The site on the 2'-5' RNA ligase from Parvarchaeum poses a mixed chemical problem. Aromatic rings lie among histidines, threonines and charged side chains, on a surface built from strands and loops. A binder has to cover the greasy parts while compensating any polar group that it cuts off from water. The candidate here is a three-helix minibinder of 63 residues. All structures and binding outcomes below are predicted by a model, and none is an experimental result.

Target sequence: MNRYFIAVEIPEKTKEDIFSFFYKKLDKKITGKFVDKEKLHITLLFLGDFEIKKELIDFIKEMKFSIPINIKGIGAFPSIKNPKTIYARVHGNLNEHYEKLCSFLSMKKESNFTPHVTLCRAKQVIDKIDEKEFESNDFSFIADSLHIFNSDFSNYYRII

Starting binder, the first lead: MEFFFDDDDDAISLAEQLILEVAEDEEDFKEMVEWLREYAKEKGLEEEFKYRERRMKEIYKAV

This is the structural model for those sequences.
Amino acid sequence: MNRYFIAVEIPEKTKEDIFSFFYKKLDKKITGKFVDKEKLHITLLFLGDFEIKKELIDFIKEMKFSIPINIKGIGAFPSIKNPKTIYARVHGNLNEHYEKLCSFLSMKKESNFTPHVTLCRAKQVIDKIDEKEFESNDFSFIADSLHIFNSDFSNYYRII
Amino acid sequence: MEFFFDDDDDAISLAEQLILEVAEDEEDFKEMVEWLREYAKEKGLEEEFKYRERRMKEIYKAV
Repeated sequence: MNRYFIAVEIPEKTKEDIFSFFYKKLDKKITGKFVDKEKLHITLLFLGDFEIKKELIDFIKEMKFSIPINIKGIGAFPSIKNPKTIYARVHGNLNEHYEKLCSFLSMKKESNFTPHVTLCRAKQVIDKIDEKEFESNDFSFIADSLHIFNSDFSNYYRII
Repeated sequence: MEFFFDDDDDAISLAEQLILEVAEDEEDFKEMVEWLREYAKEKGLEEEFKYRERRMKEIYKAV
């Protein structure tokens, strides 16, 4: 069973920065399950058990770009007060690439494509979360390619 | 990006992505989908939830 998704890869330095800043602060505020540092990424599209055709591979490889990405602040669903999931906010214009993928794959475009880095599943809030604590630093890199990953829940495997 | 979910449809879409990213196994996935069902019911978004549930189950391969 395959769980393919298309994503921007986060450089190792930036993954380390995210781990050192967001995880340290959140570990004091919630109990739950944190996404392993090595699995941090910015998803554009989930595919699932999808046939990866050569045409898609070629389309993705031809999408060369250079987009500044800034990771700053947190969000949560359903809310910061009672979170089930917590994510880092991503600032960077990935909309064009998201829309091109949707058009190529004949998939419905979301009206509000919201790039993010999923950090954890929150089980319980043990101390008040102040969003401003997560805005004191930011982390930047240049996104320059998209990749296809396969997930077995334990690990992600880059296919291209 | 906005600090809060101002559009209920947008919140459901993001919740789908978050569930697919954090679910640890099939039981955990089913539990999180039920949380989203209750959220959607409270917000009057049952038709959007049905669509999202179908998509998540297809991607996750849960029955």

## Design 1

Replacing Phe5 with Asn, Ala15 with Asn and Ala23 with Met is predicted to be harmful, and the starting binder remains the current lead. Loop position 5 lets go of target Phe77, while Asn15 on helix 1 sets a polar amide against that ring. Met23 makes fuller contact with target Phe153, but the binder shifts, parting its Gln17 from target His116 and its Glu21 from target Phe46. A more polar environment for the Phe77 ring may contribute to the loss.

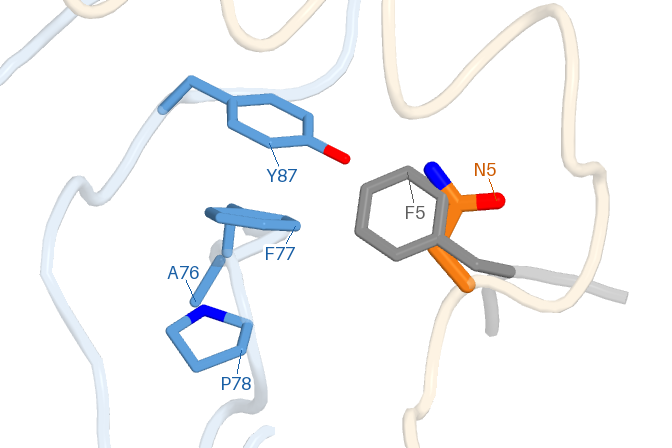
Phe5 to Asn near target Phe77, Pro78 and Tyr87, with the old side chain gray, the new one orange and target residues blue. Throughout, dashed lines are the polar contacts of just the one model drawn; the discussion ignores those that don't recur across predictions.

## Design 2

Phe5 to Lys with Tyr60 to Ile is predicted to be harmless, though it does not displace the current lead. Position 5 again leaves target Phe77, which suggests that this contact alone does not explain design 1. On helix 3, Ile60 gives up target Phe153 and only grazes target Met1 and Arg3. Neither of the binder's original rings appears essential.

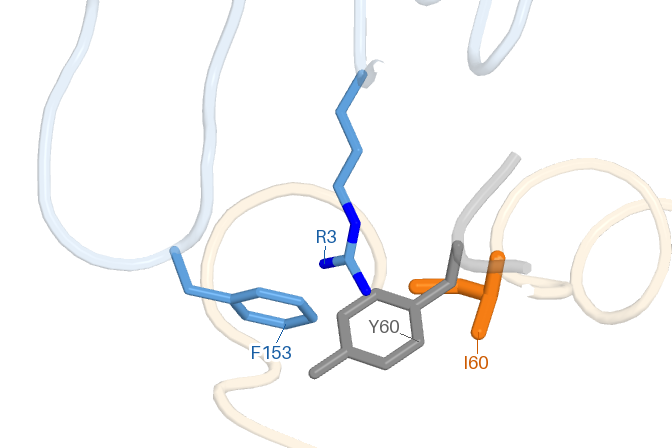
Tyr60 to Ile, with target Arg3 and Phe153.

## Design 3

Glu2 to Pro, Phe3 to Leu and Tyr60 to Glu together score level with the current lead and are set aside. Glu60 stays against target Phe153 and forms a salt bridge with target Arg3. Position 3 loses its backbone hydrogen bond to target Arg89, and position 2 remains unengaged. Binder Glu24 trades target Lys33 for Lys123, so the changes may simply offset one another.

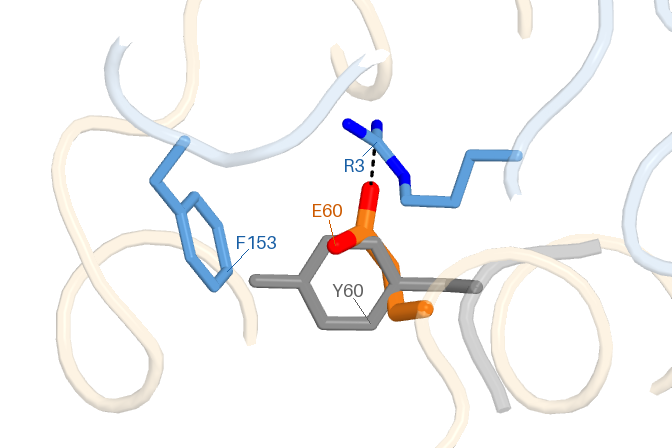
Tyr60 to Glu beside target Arg3 and Phe153.

## Design 4

Glu21 to Tyr, Trp35 to Glu and Leu36 to Trp bring a large predicted loss and are discarded. In the current lead, Glu21 on helix 1 hydrogen-bonds to target Thr43, His116 and Thr118, while Trp35 and Leu36 on helix 2 rest on target Lys84 and Phe77, respectively. The new design cannot be placed reliably, so its contacts are unknown. A bulky phenol is unlikely to reproduce a carboxylate's hydrogen bonds, but any of the three replacements could be responsible.

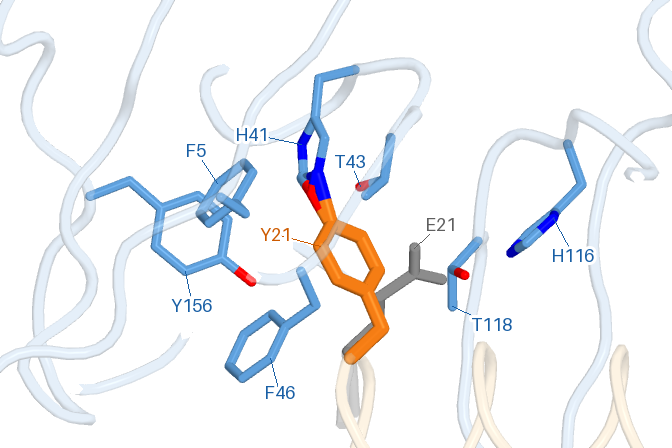
Glu21 to Tyr among target His41, Thr43, Phe46, His116 and Thr118.

## Design 5

The combination of Phe3 to Ser, Ser13 to Asn and Glu24 to Trp is predicted to be tolerated, and the current lead stands. Loop residue Trp24 lies along target Lys33, Arg121 and Lys123, perhaps making up for the lost salt bridge to Lys33, as may new bridges from binder Asp28 and Glu31 to target Lys123. Asn13 touches target Glu110 without serine's hydrogen bond, and position 3 again releases target Arg89.

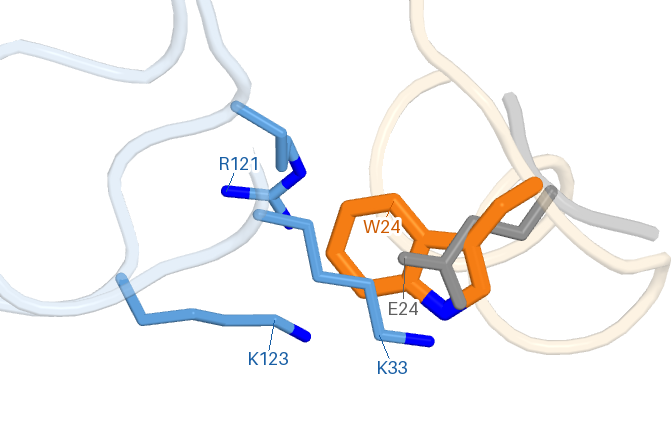
Glu24 to Trp, with target Lys33, Arg121 and Lys123.

## Design 6

With Leu18 to Ile and Leu20 to Gly, both on helix 1, the binder scores below the current lead, and neither is kept. Ile18 retains target Thr85 and Tyr87 but exchanges Thr118 for His116. Gly20 makes a backbone hydrogen bond to target Arg3, yet has no side chain to cover target Phe46. Lost hydrophobic contact is a plausible cause, and both new residues are also poorer helix formers than leucine.

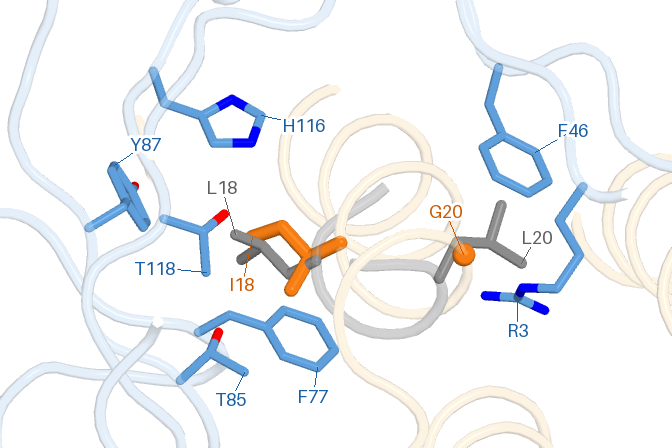
Leu18 to Ile and Leu20 to Gly, with target Arg3, Phe46, Thr85, Tyr87, His116 and Thr118.

## Design 7

Asp9 to Pro with Ser13 to Leu is a predicted gain, and this design becomes the current lead. Leu13 leans on target Glu110 where serine made a hydrogen bond, while position 9 has no lasting contact in either form. The binder resettles, bringing its Gln17, Leu18 and Ile19 onto target Phe46, His116 and Phe77, respectively, although its Glu24 leaves target Lys33 and its Tyr39 leaves target Phe77. Leucine may bury more surface and proline may steady the start of helix 1, but their shares cannot be separated.

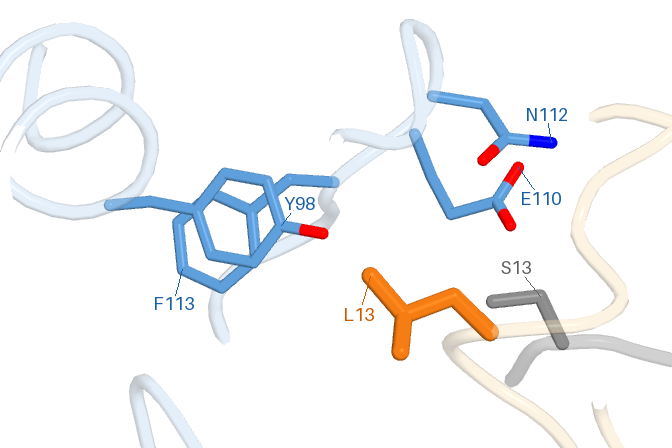
Ser13 to Leu near target Tyr98, Glu110, Asn112 and Phe113.

## Design 8

Met32 to Glu and Arg52 to Thr are predicted to be neutral as a pair and are not carried forward. On helix 2, Glu32 forms salt bridges with target Lys84 and Arg121, where methionine only made packing contacts. On helix 3, Thr52 loses arginine's bridge to target Glu110. The electrostatic changes may cancel, though a shift of the whole binder complicates that reading.

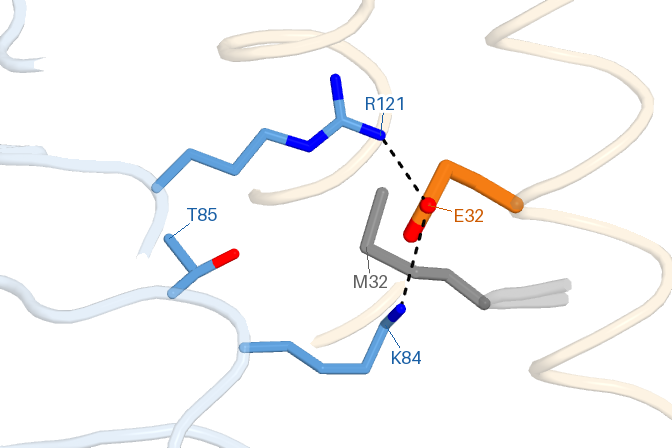
Met32 to Glu, with target Lys84, Thr85 and Arg121.

## Design 9

Asp10 to Gly, Met32 to Gln and Tyr60 to Met are together predicted to be advantageous, and all enter the current lead. Met60 keeps target Phe153 and also reaches target Arg3, possibly because a flexible nonpolar chain can fit against both. Gln32 withdraws from target Lys84 and only brushes Arg121, while position 10 stays marginal at target Asn112. Binder Glu24 gains salt bridges to target Lys33 and Arg121, so the benefit may arise partly away from the replaced residues.

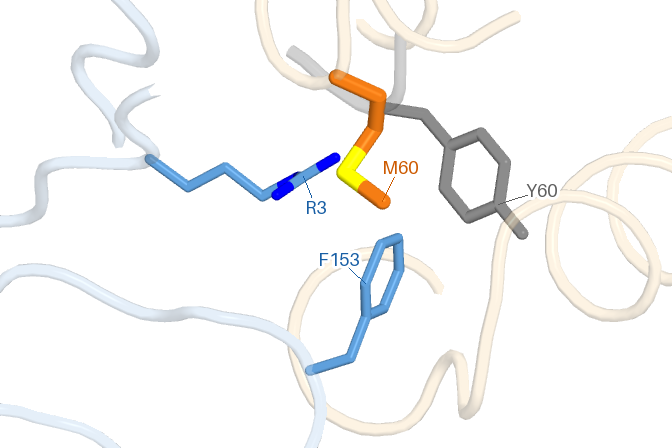
Tyr60 to Met beside target Arg3 and Phe153.

## Design 10

Leu20 to Arg with Asp28 to Glu scores far below the current lead and is dropped. Arg20 still meets target Phe46 and adds a backbone hydrogen bond to target Arg3, and Glu28 preserves the salt bridge to target Arg121. These direct contacts do not explain so large a loss. Elsewhere, binder Leu18, Glu21 and Glu24 lose target Phe77, Phe46 and Arg121, respectively, so a charge in place of leucine may disturb the seating of helix 1.

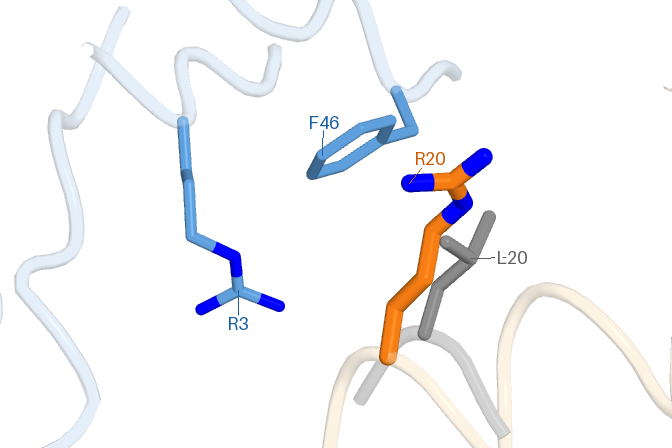
Leu20 to Arg, with target Arg3 and Phe46.

## Design 11

Leu13 to Asn, Ala15 to Val and Glu24 to Val are predicted to be severely damaging in combination, leaving the current lead in place. Asn13 keeps target Glu110 but loses leucine's contact with Asn112. Val15 still touches target Phe77, though binder Leu18 no longer does, and Val24 cannot form salt bridges to target Lys33 and Arg121. Design 5 tolerates an uncharged residue at position 24, so the missing leucine or crowding by the branched Val15 may matter as well.

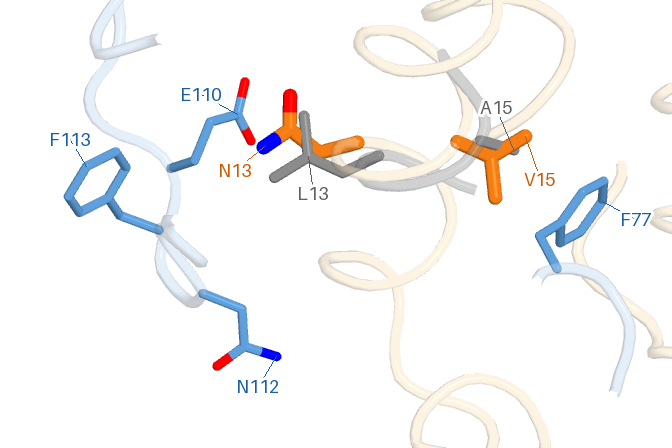
Leu13 to Asn and Ala15 to Val, with target Phe77, Glu110, Asn112 and Phe113.

## Design 12

Pairing Phe4 to Ser with Tyr39 to Glu gives a predicted loss, and neither is retained. Position 4 has no stable partner before or after. Tyr39 on helix 2 lies against target Phe77 and Pro78, nonpolar rings that offer a carboxylate little, and Glu39 leaves them. That is the likelier cause, although binder Glu24 also loses its salt bridges. Binder Phe3 moves onto the vacated rings without rescuing the design.

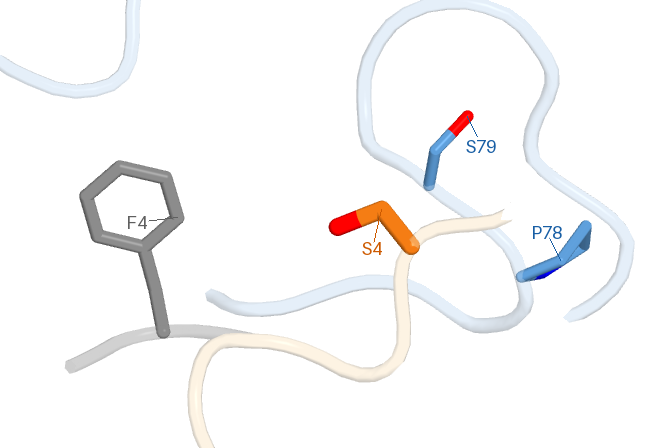
Phe4 to Ser near target Pro78 and Ser79, with the old binder laid onto the new pose.

## Design 13

Asp25 to Ser, Trp35 to Tyr and Lys61 to Gly are jointly predicted to be helpful and pass into the current lead. Tyr35 covers target Phe77, Pro78 and Lys84 as tryptophan did, so the smaller ring seems sufficient. Ser25, like aspartate, only skims target Phe153, and Gly61 gives up target Asp49 and most of its contact with Met1. The contacts offer no clear reason for the gain.

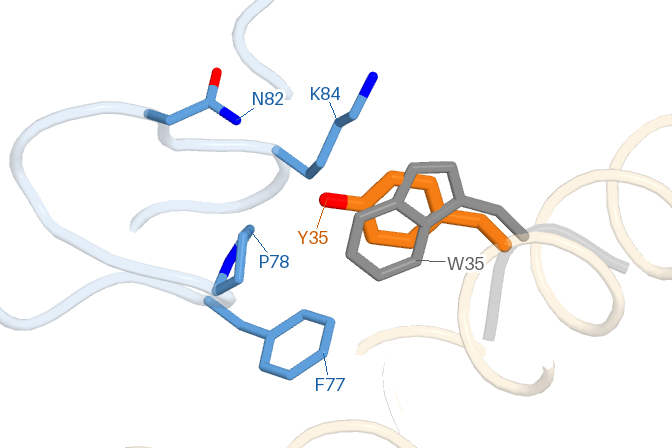
Trp35 to Tyr, with target Phe77, Pro78, Asn82 and Lys84.

## Design 14

Phe4 to Glu with Ala23 to Pro is predicted to be very harmful, and the current lead is unchanged. No trustworthy placement emerges for this design. Beforehand, Phe4 only grazes target Thr114, whereas Ala23 sits on target Phe153 in the loop after helix 1. Proline restricts the backbone and removes an amide hydrogen, which could distort the turn between binder Glu21 and Glu24.

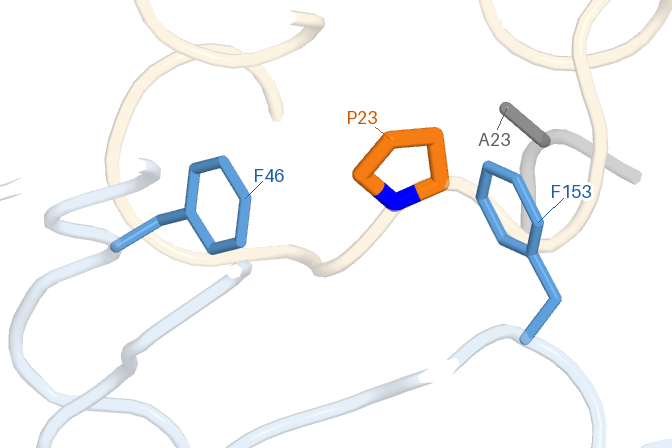
Ala23 to Pro near target Phe46 and Phe153.

## Design 15

The design carrying Glu2 to Gln, Asp6 to Glu and Tyr39 to Asn scores below the current lead and is not kept. Position 2 stays free, and position 6 loses only glancing contact with target Pro78 and Ser79. Asn39 abandons target Phe77 and Pro78. As in design 12, a binder phenylalanine, here Phe4, moves onto target Phe77, and the repeated loss suggests that such a substitute does not match Tyr39.

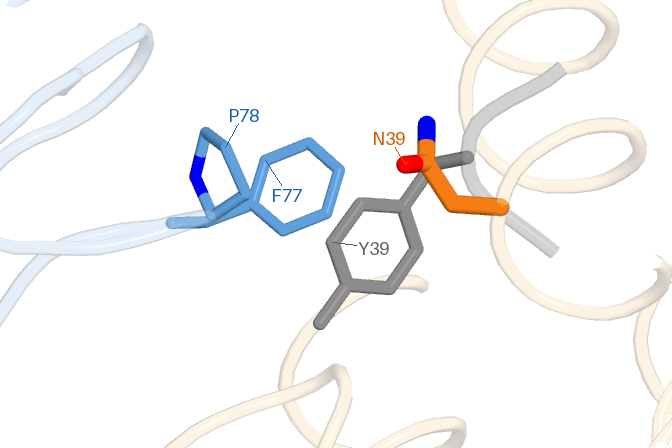
Tyr39 to Asn, with target Phe77 and Pro78.

## Design 16

Leu13 to Gly, Leu14 to Ser and Met60 to Val amount to a predicted loss, so the current lead holds. Gly13 leaves target Glu110 and Asn112, and Ser14 exchanges packing against target Tyr87 and His116 for a hydrogen bond to Asn112. Val60 stays on target Phe153 and makes a backbone hydrogen bond to Arg3. The new polar contacts probably do not repay the removal of two leucines from helix 1.

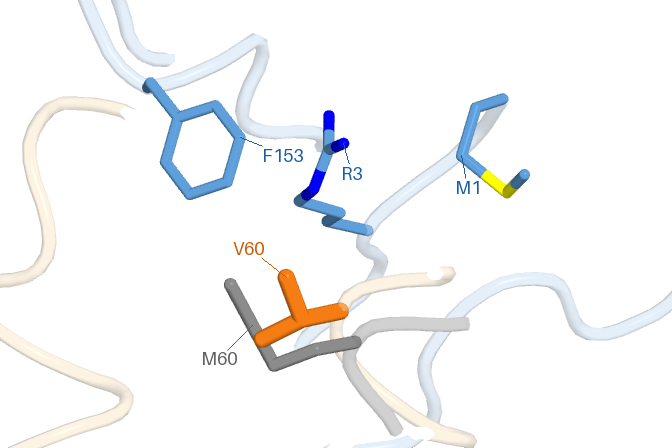
Met60 to Val beside target Met1, Arg3 and Phe153.

## Design 17

Phe4 to Glu with Arg52 to His is predicted to be tolerated but is not adopted. His52 replaces the salt bridge to target Glu110 with a hydrogen bond and close packing, while Glu4 finds no lasting partner. Because Glu4 appears harmless here, Pro23 becomes the likely source of the large loss in design 14.

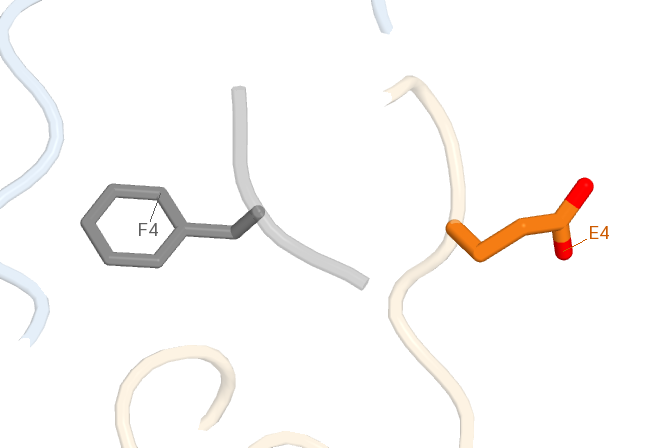
Phe4 to Glu, with the old binder laid onto the new pose and no target residue close enough to draw.

## What the predictions favor

The best overall is design 13, which scores far above the starting binder and has a confidently predicted interface. It carries Asp9 to Pro, Asp10 to Gly, Ser13 to Leu, Asp25 to Ser, Met32 to Gln, Trp35 to Tyr, Tyr60 to Met and Lys61 to Gly.

Final binder: MEFFFDDDPGAILLAEQLILEVAESEEDFKEQVEYLREYAKEKGLEEEFKYRERRMKEIMGAV

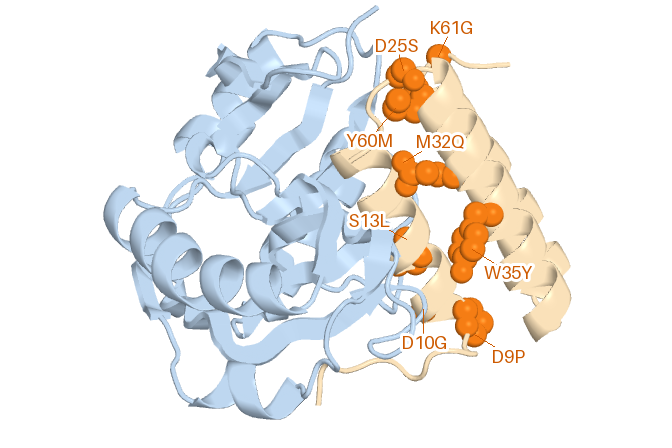
The whole final complex, with the target pale blue, the binder pale orange and side chains that differ from the start as orange spheres.

The predictions favor a helix 1 that surrounds one carboxylate with mostly nonpolar side chains. Binder Glu21 hydrogen-bonds to target Thr43, His116 and Thr118. Around it, Leu14 and Leu18 cover target Tyr87 and its neighbors, Gln17 and Leu20 meet target Phe46, Leu13 rests on target Glu110 and Asn112, and a small Ala15 fits against target Phe77.

On helix 2, they favor aromatic residues at positions 35 and 39, over target Phe77 and Pro78, with Leu36 alongside. The binder's Glu24 and Asp28 complement the basic patch at target Lys33 and Arg121, though tryptophan is also tolerated at 24. Helix 3 is more permissive: Met60 suits target Arg3 and Phe153, but positions 52 and 60 accept several chemistries, as does the binder's N-terminal loop.

Since every design combines replacements, the cautions are inferences. The predictions argue against a bulky ring at binder position 21, proline at 23, larger residues at 15, glycine or polar residues in place of the leucines at 13, 14 and 20, and a short polar side chain in place of Tyr39.